The target is an NAD(P)-binding domain-containing protein from Streptomyces, or possibly one domain of it.

Target sequence: MTTVTLLHPGAMGAEVGAQAHRAGTRVLHVPTGRGSASVERARKAGLEAAESLGSALAVSDLVLSICPPHAAEDVAREVLEHAFTGVYVEANAISPDRALRIDAACRERGVVMVDGSIIGAPPPPDRTAPRGST

Starting minibinder: ERLARIEEALRELFRALLRRAARDGGTFEVRNPPDPDGEPIELADAGDDATFDRAFRRAMRLLRR

Here is the predicted structure of the unmutated complex.
Amino acid sequence: MTTVTLLHPGAMGAEVGAQAHRAGTRVLHVPTGRGSASVERARKAGLEAAESLGSALAVSDLVLSICPPHAAEDVAREVLEHAFTGVYVEANAISPDRALRIDAACRERGVVMVDGSIIGAPPPPDRTAPRGST
Amino acid sequence: ERLARIEEALRELFRALLRRAARDGGTFEVRNPPDPDGEPIELADAGDDATFDRAFRRAMRLLRR
């Protein structure tokens, strides 16, 4: 069975993780240093808690990165400092330059990167915008 | 090879990402390798498995290069 480490279960990450879990994938999260809301969200999504990033990565074939874009390189660097040699799925809205830097770091470690992007309606910047904007 | 062994898990992750994007009227795209001049592969509506599978197989071919 293939195992995925999800970094990290915010609202979107937990939703994606829950769908992967329902499809039969073992999905891990790393609660260390995360708030109680994040941990409860992960539990409700059926995600399995790992004791540390290192222990999660040791049993994982895939990493799924869903985090704030400004954290994307830090998350990748932490993963790549471990002996992870699987597939790194980058699913954040990051700049091309940032994606290229992460890919170069992955290639140095024998990690295959997937550069994924969710494209669509941007999040509303405030509540005064009409909901029917297209 | 290792990618072939984990392909089904990747397929389900891409499907989950597409479904999440589609809830907001969006799409999910893959650029492999990350190349701003390359054409992205758009993963199509998760409700049409044939279209999704064609896009997924294209994305997997790029990973294997």

All structures and binding changes here are computed predictions, and none has been confirmed by measurement.

Is predicted binding better after Val30→Ala/Leu63→Pro in the binder, or not? It's worse. Val30, on the binder's strand, and Leu63, on its second helix, both rest against the target's Val114. Ala30 only grazes the target's Asp115 and Gly116, and Pro63 loses steady contact. Lost hydrophobic cover is a plausible cause, though proline may also disturb the helix.

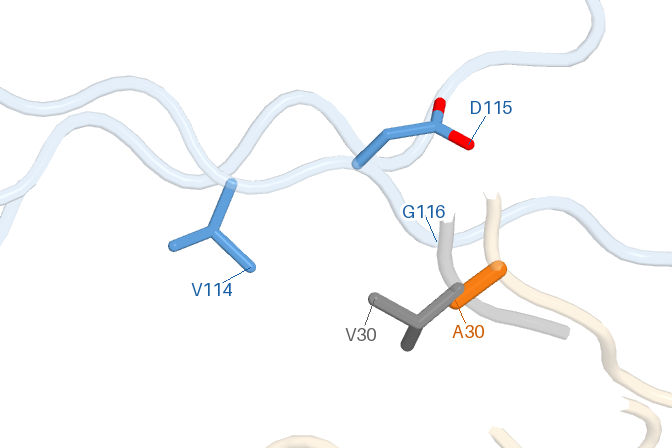
Val30→Ala near the target's Val114, Asp115 and Gly116, with the old side chain gray, the new one orange and target residues blue. Each close-up shows one of several predicted models, with close polar atoms joined by dashes; only those that persist from model to model count as bonds in the text.

Is the Ala16→Ser/Phe28→Ser variant predicted to be the better binder? No, it is far worse, with no reliable placement on the target. Ala16, on the first helix, touched the target's Gln19, while the strand's Phe28 lay across the target's Gly116, Ser117 and Ile118. Losing that ring seems the larger insult, but this round cannot separate the replacements.

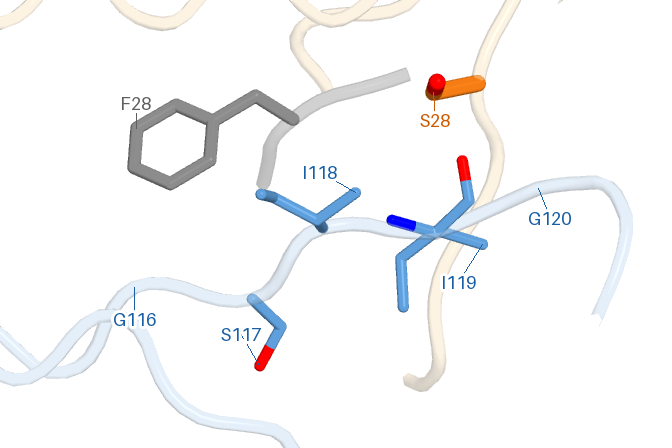
Phe28→Ser, overlaid on the earlier pose, beside target residues Gly116 to Gly120.

Does Arg19→Tyr/Phe28→Gln weaken or strengthen the binder's predicted grip? It weakens it greatly, again leaving the pose uncertain. Arg19, on the first helix, had leaned on the target's Gln19. Suspicion grows that position 28 needs a nonpolar side chain, though tyrosine may contribute to the loss.

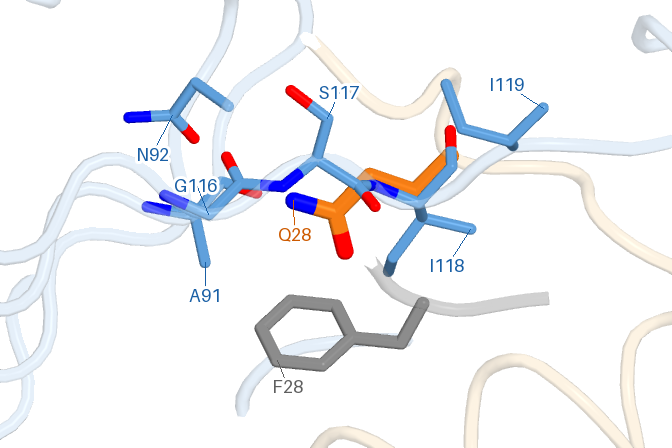
Phe28→Gln, overlaid on the earlier pose, near the target's Ala91, Gly116, Ser117 and Ile118.

True or false: Ile6→Thr/Val30→Arg changes predicted binding very little. False; it deteriorates sharply, and no trustworthy pose emerges. Ile6, early in the first helix, nestled against the target's Asp61, Leu62 and Val87. A smaller polar group there and a long charged one facing the target's Val114 probably suit these largely greasy surfaces poorly.

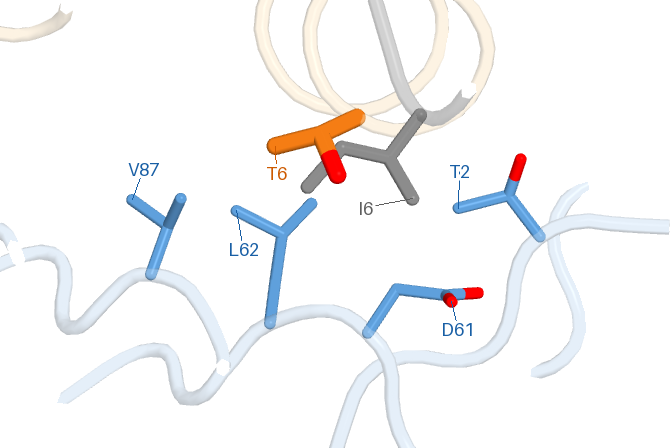
Ile6→Thr beside the target's Asp61, Leu62 and Val87.

Does predicted binding improve with Leu13→Phe? No, it gets worse. Leu13, midway along the first helix, touches the target's Val4. The ring also reaches the target's Val16, Ala20 and Leu64, but the binder's Val30 loses the target's Val114. The extra bulk may shift the fit, so touching more residues need not help.

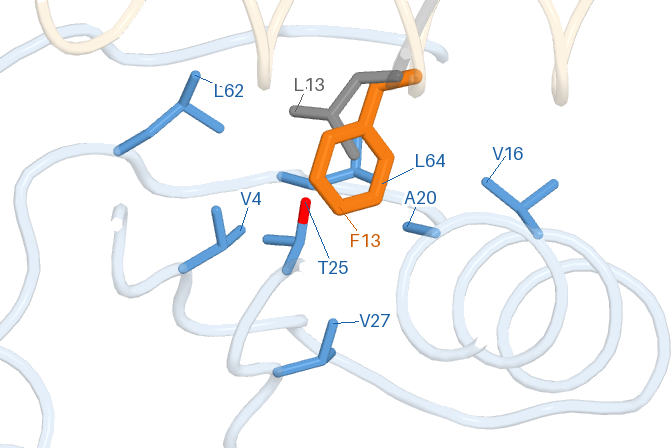
Leu13→Phe among the target's Val4, Val16, Ala20 and Leu64.

Is Leu17→Met/Ala21→Met predicted to make a better binder? No, a worse one. On the first helix, Met17 keeps leucine's contacts with the target's Val16, Ala91 and Ile118 and adds Ile66. Met21 presses on the target's Met12 and Ile118, where alanine only brushed Ile118. Meanwhile the binder's Phe28 loses Ile118 and Val30 loses Val114, suggesting that the methionines crowd the strand.

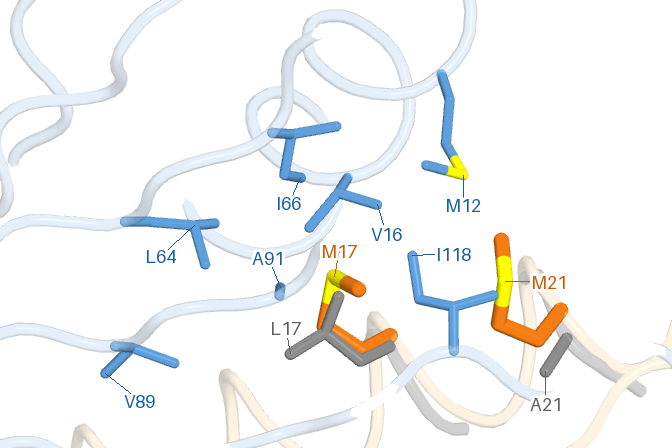
Leu17→Met/Ala21→Met near the target's Met12, Val16, Ile66, Ala91 and Ile118.

Does Glu29→Arg/Leu63→Val loosen or tighten the modelled grip? It tightens it, and this becomes the best design so far. On the strand, Arg29 keeps glutamate's backbone hydrogen bond to the target's Ser117 and its contact with Ile119, while Val63 still meets the target's Val114. Val30 slips off Val114, but the binder's Arg31 gains a salt bridge to the target's Asp115 and a hydrogen bond to Ile94's backbone, and Pro33 reaches the target's Ala99. These indirect gains may explain the result, though neither replacement can be credited alone.

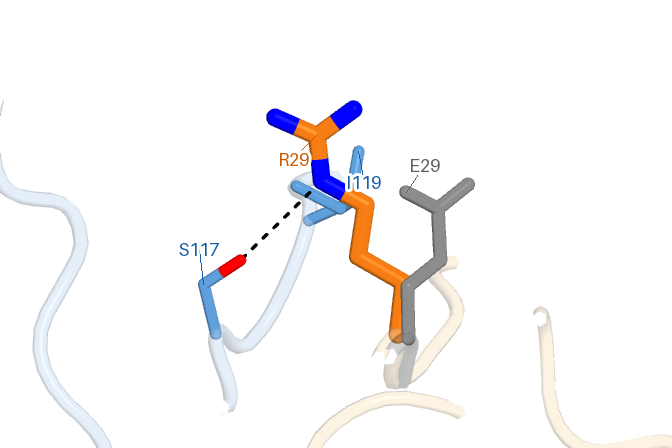
Glu29→Arg beside the target's Ser117 and Ile119.

True or false: against the best design so far, Pro33→Val makes little predicted difference. False; binding worsens. Pro33, in the loop after the strand, sits against the target's Ala99, Asp103, Met113 and Asp115. Valine picks up Leu100 but gives up Asp103 and Met113. Proline's rigid ring may help hold the loop in shape.

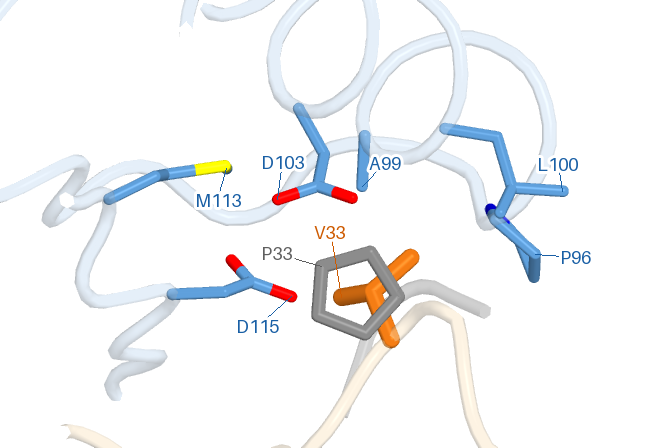
Pro33→Val near the target's Ala99, Leu100, Asp103, Met113 and Asp115.

Is predicted binding better after Phe14→Gly, or not? It's much worse. Phe14 extends from the first helix to the target's Val114, which glycine cannot reach. The binder's Ile6 also loses the target's Leu62. Removing the ring probably leaves a cavity, and glycine tends to destabilize helices.

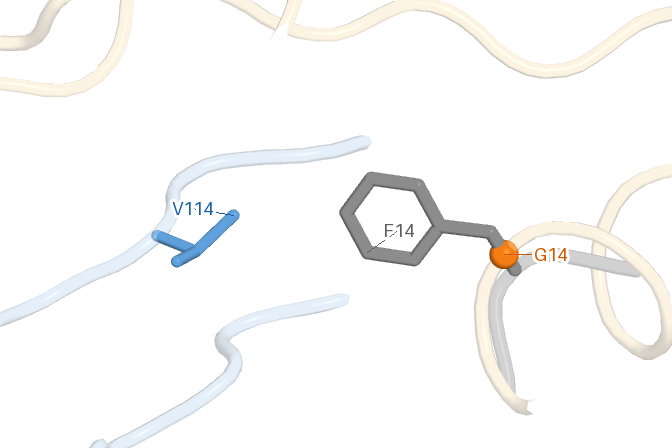
Phe14→Gly beside the target's Val114.

Is the Pro33→Val/Pro34→Gln variant predicted to bind better? No, it is comparable, and is not kept. Val33 touches the target's Ala99, Leu100 and Asp103. Next along the loop, Pro34 only skimmed Leu100 and Asp103, whereas glutamine hydrogen-bonds to Asp103. Since Val33 alone was unfavorable, Gln34 appears to compensate.

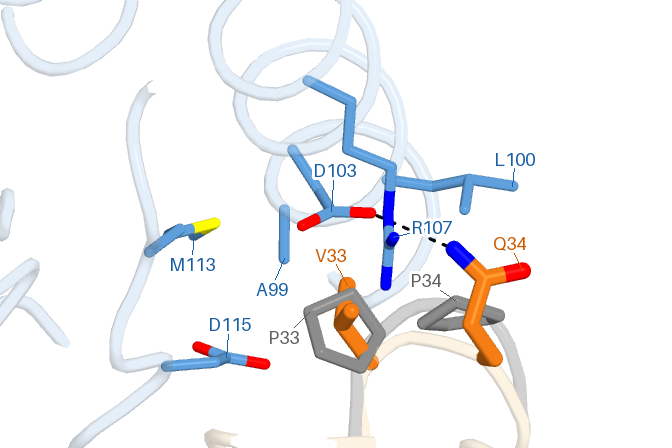
Pro33→Val/Pro34→Gln near the target's Ala99, Leu100 and Asp103.

Does Arg31→Ile weaken or strengthen the predicted hold? It weakens it. Isoleucine, just past the strand, preserves the backbone pairing with the target's Asp115 but cannot form arginine's salt bridge to it or the hydrogen bond to the target's Ile94. New hydrogen bonds from the binder's Arg2 and Asn32 apparently fail to make up the difference.

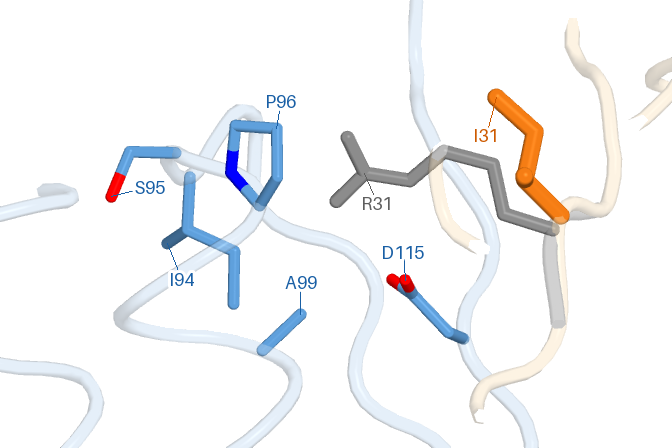
Arg31→Ile near the target's Ile94 and Asp115.

True or false: Arg23→Ser/Gly25→Pro leaves predicted binding much as it was. False; it falls steeply. Arg23, late in the first helix, formed a salt bridge with the target's Glu15, and Gly25, in the following loop, brushed the target's Ala121. Neither new residue keeps steady contact, and the binder's distant Arg2 and Ile6 lose the target's Asp61. Both the missing charge and a strained turn could be responsible.

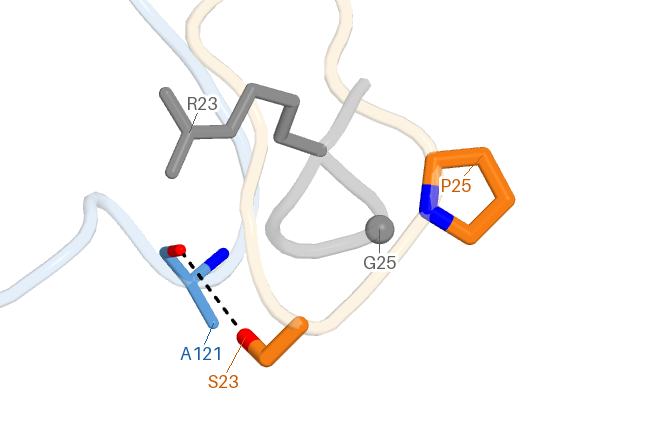
Arg23→Ser/Gly25→Pro near the target's Ala121, with the old binder overlaid on the new pose.

Does predicted binding improve after Arg20→Leu/Arg23→Lys? No, it is about unchanged, so both arginines stay. On the first helix, Leu20 still lies against the target's Met12, Glu15 and Val16 but loses the salt bridge to Glu15, while Lys23 keeps its own. Position 20's charge may be dispensable while position 23 stays positive.

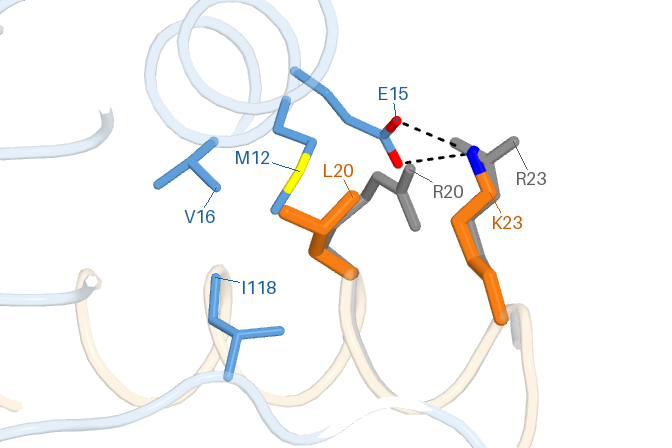
Arg20→Leu/Arg23→Lys near the target's Met12, Glu15 and Val16.

Is Pro34→Gln alone predicted to give a better binder? Yes, and it is carried forward. With Pro33 in place, glutamine turns a glancing contact into a hydrogen bond with the target's Asp103, whose carboxylate suits an amide donor. The binder's Thr27 and Pro36 also settle against the target's Ile119 and Pro96, respectively, which may help.

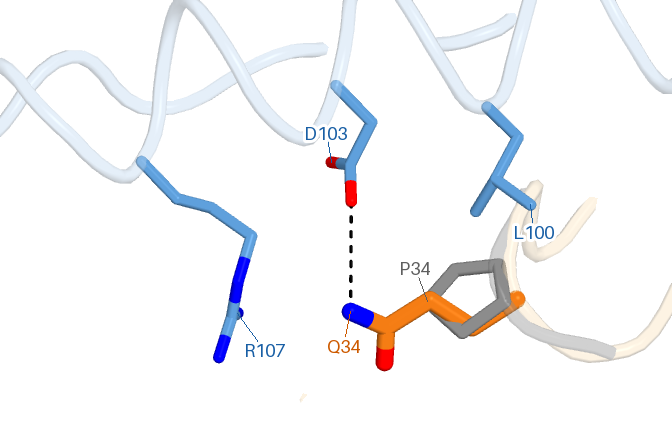
Pro34→Gln near the target's Leu100, Asp103 and Arg107.

Does Asp49→Glu weaken or strengthen the modelled grip? Neither; it is essentially unchanged, and Asp49 stays. This second-helix position makes no lasting target contact with either side chain, and the charge is the same.

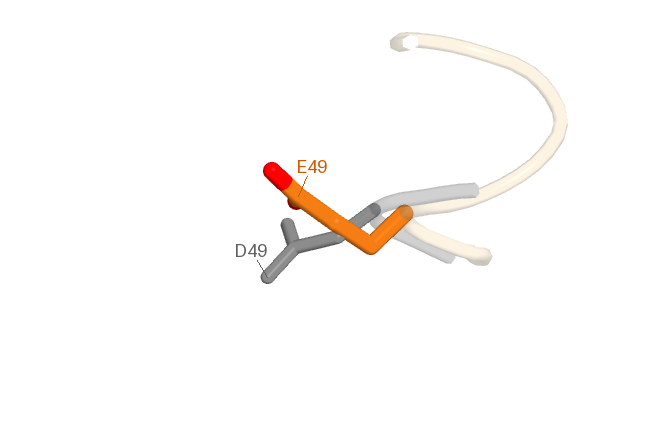
Asp49→Glu, with no target residue close enough to draw.

True or false: Glu1→Ser/Ile41→Val has little effect on predicted binding. False; it improves, and both replacements join the best design so far. Neither the binder's first residue nor loop position 41 steadily touches the target, before or after, and Pro36 loses the target's Pro96. The contacts do not explain this gain.

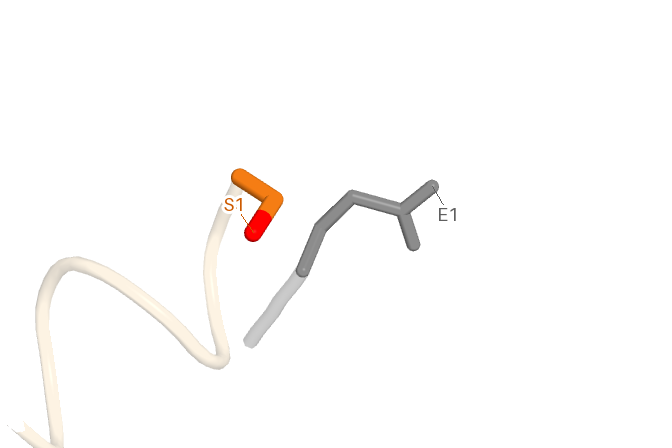
Glu1→Ser, with no target residue near enough to show.

Is predicted binding better after Arg19→Glu/Pro33→Val, or not? It's worse. Glu19 adds a hydrogen bond to the target's Gln19, and Val33 adds the target's Leu100, but the binder's Ile6 and Glu12 lose the target's Leu62 and Ala23, respectively. The result fits Val33's earlier cost, leaving glutamate's own effect unclear.

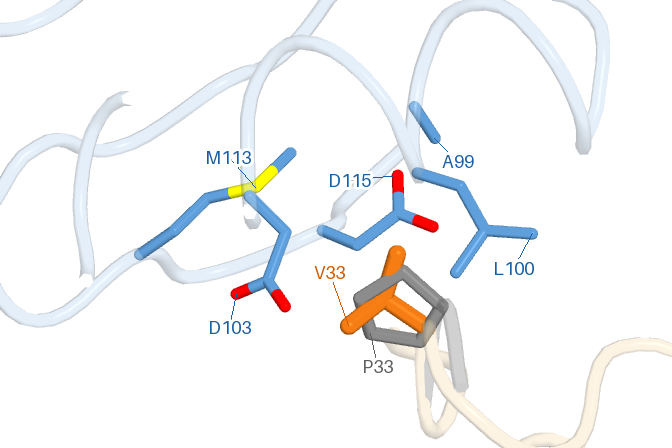
Pro33→Val beside the target's Ala99, Leu100, Asp103 and Asp115.

Is the Phe28→Leu variant predicted to be the better binder? No, it is far worse. Leucine still covers the target's Gly116 and Ser117 but misses Ile118, and the binder's Leu10, Val30 and Pro33 each lose contact with part of the target. Together with the serine and glutamine variants, this suggests that being hydrophobic is not enough here and that the broad, flat ring matters.

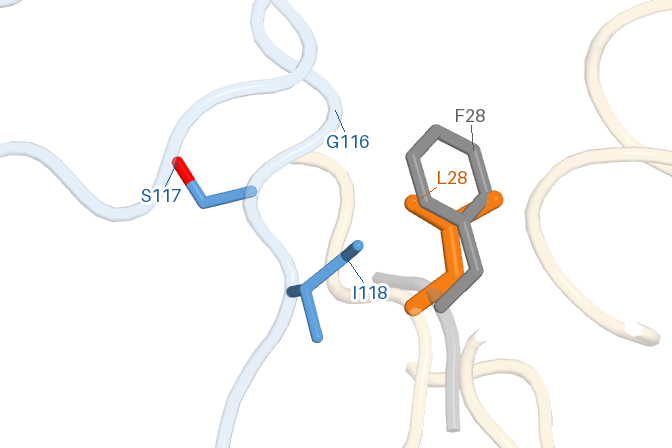
Phe28→Leu against the target's Gly116, Ser117 and Ile118.

Does Arg20→Lys/Gln34→Asn loosen or tighten the predicted hold? It loosens it. Lys20 retains the contacts with the target's Met12, Glu15 and Val16, salt bridge included, and Asn34 still hydrogen-bonds to the target's Asp103. The shorter amide might meet it less comfortably, but the contacts offer no clear cause.

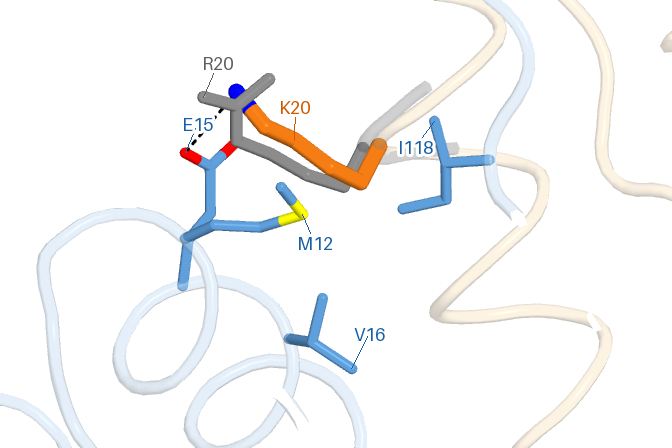
Arg20→Lys near the target's Met12, Glu15 and Val16.

The best design overall carries Glu1→Ser/Glu29→Arg/Pro34→Gln/Ile41→Val/Leu63→Val. It is predicted to bind far better than the starting design, with a confidently modelled interface.

Final sequence: SRLARIEEALRELFRALLRRAARDGGTFRVRNPQDPDGEPVELADAGDDATFDRAFRRAMRLVRR

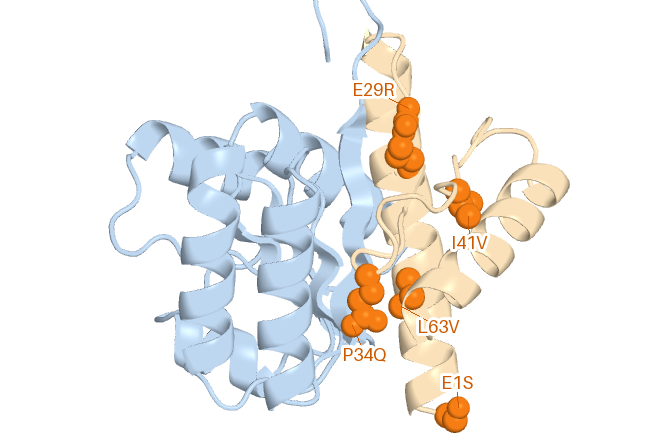
The final complex, with the target pale blue, the binder pale orange and side chains that differ from the start as orange spheres.

For this target, the predictions favor a hydrophobic helix face beside a strand whose backbone pairs with the target's, using binder residues 27, 29 and 31 against Ile119, Ser117 and Asp115. The clearest needs are phenylalanine at binder position 28, over the target's Gly116 to Ile118, and a large nonpolar side chain at 14, against the target's Val114. Medium aliphatic residues at binder positions 6, 13, 17, 30 and 63 complete the nonpolar surface.

Around it, the predictions favor Arg31 for the target's Asp115, Gln34 for its Asp103, proline at 33, and probably a positive charge at 23 for its Glu15. They disfavor shrinking either phenylalanine and adding bulk at 13. On the less certain evidence of paired replacements, they also disfavor methionines at 17 and 21, polar residues at 6 and 30, and proline at 25 or 63.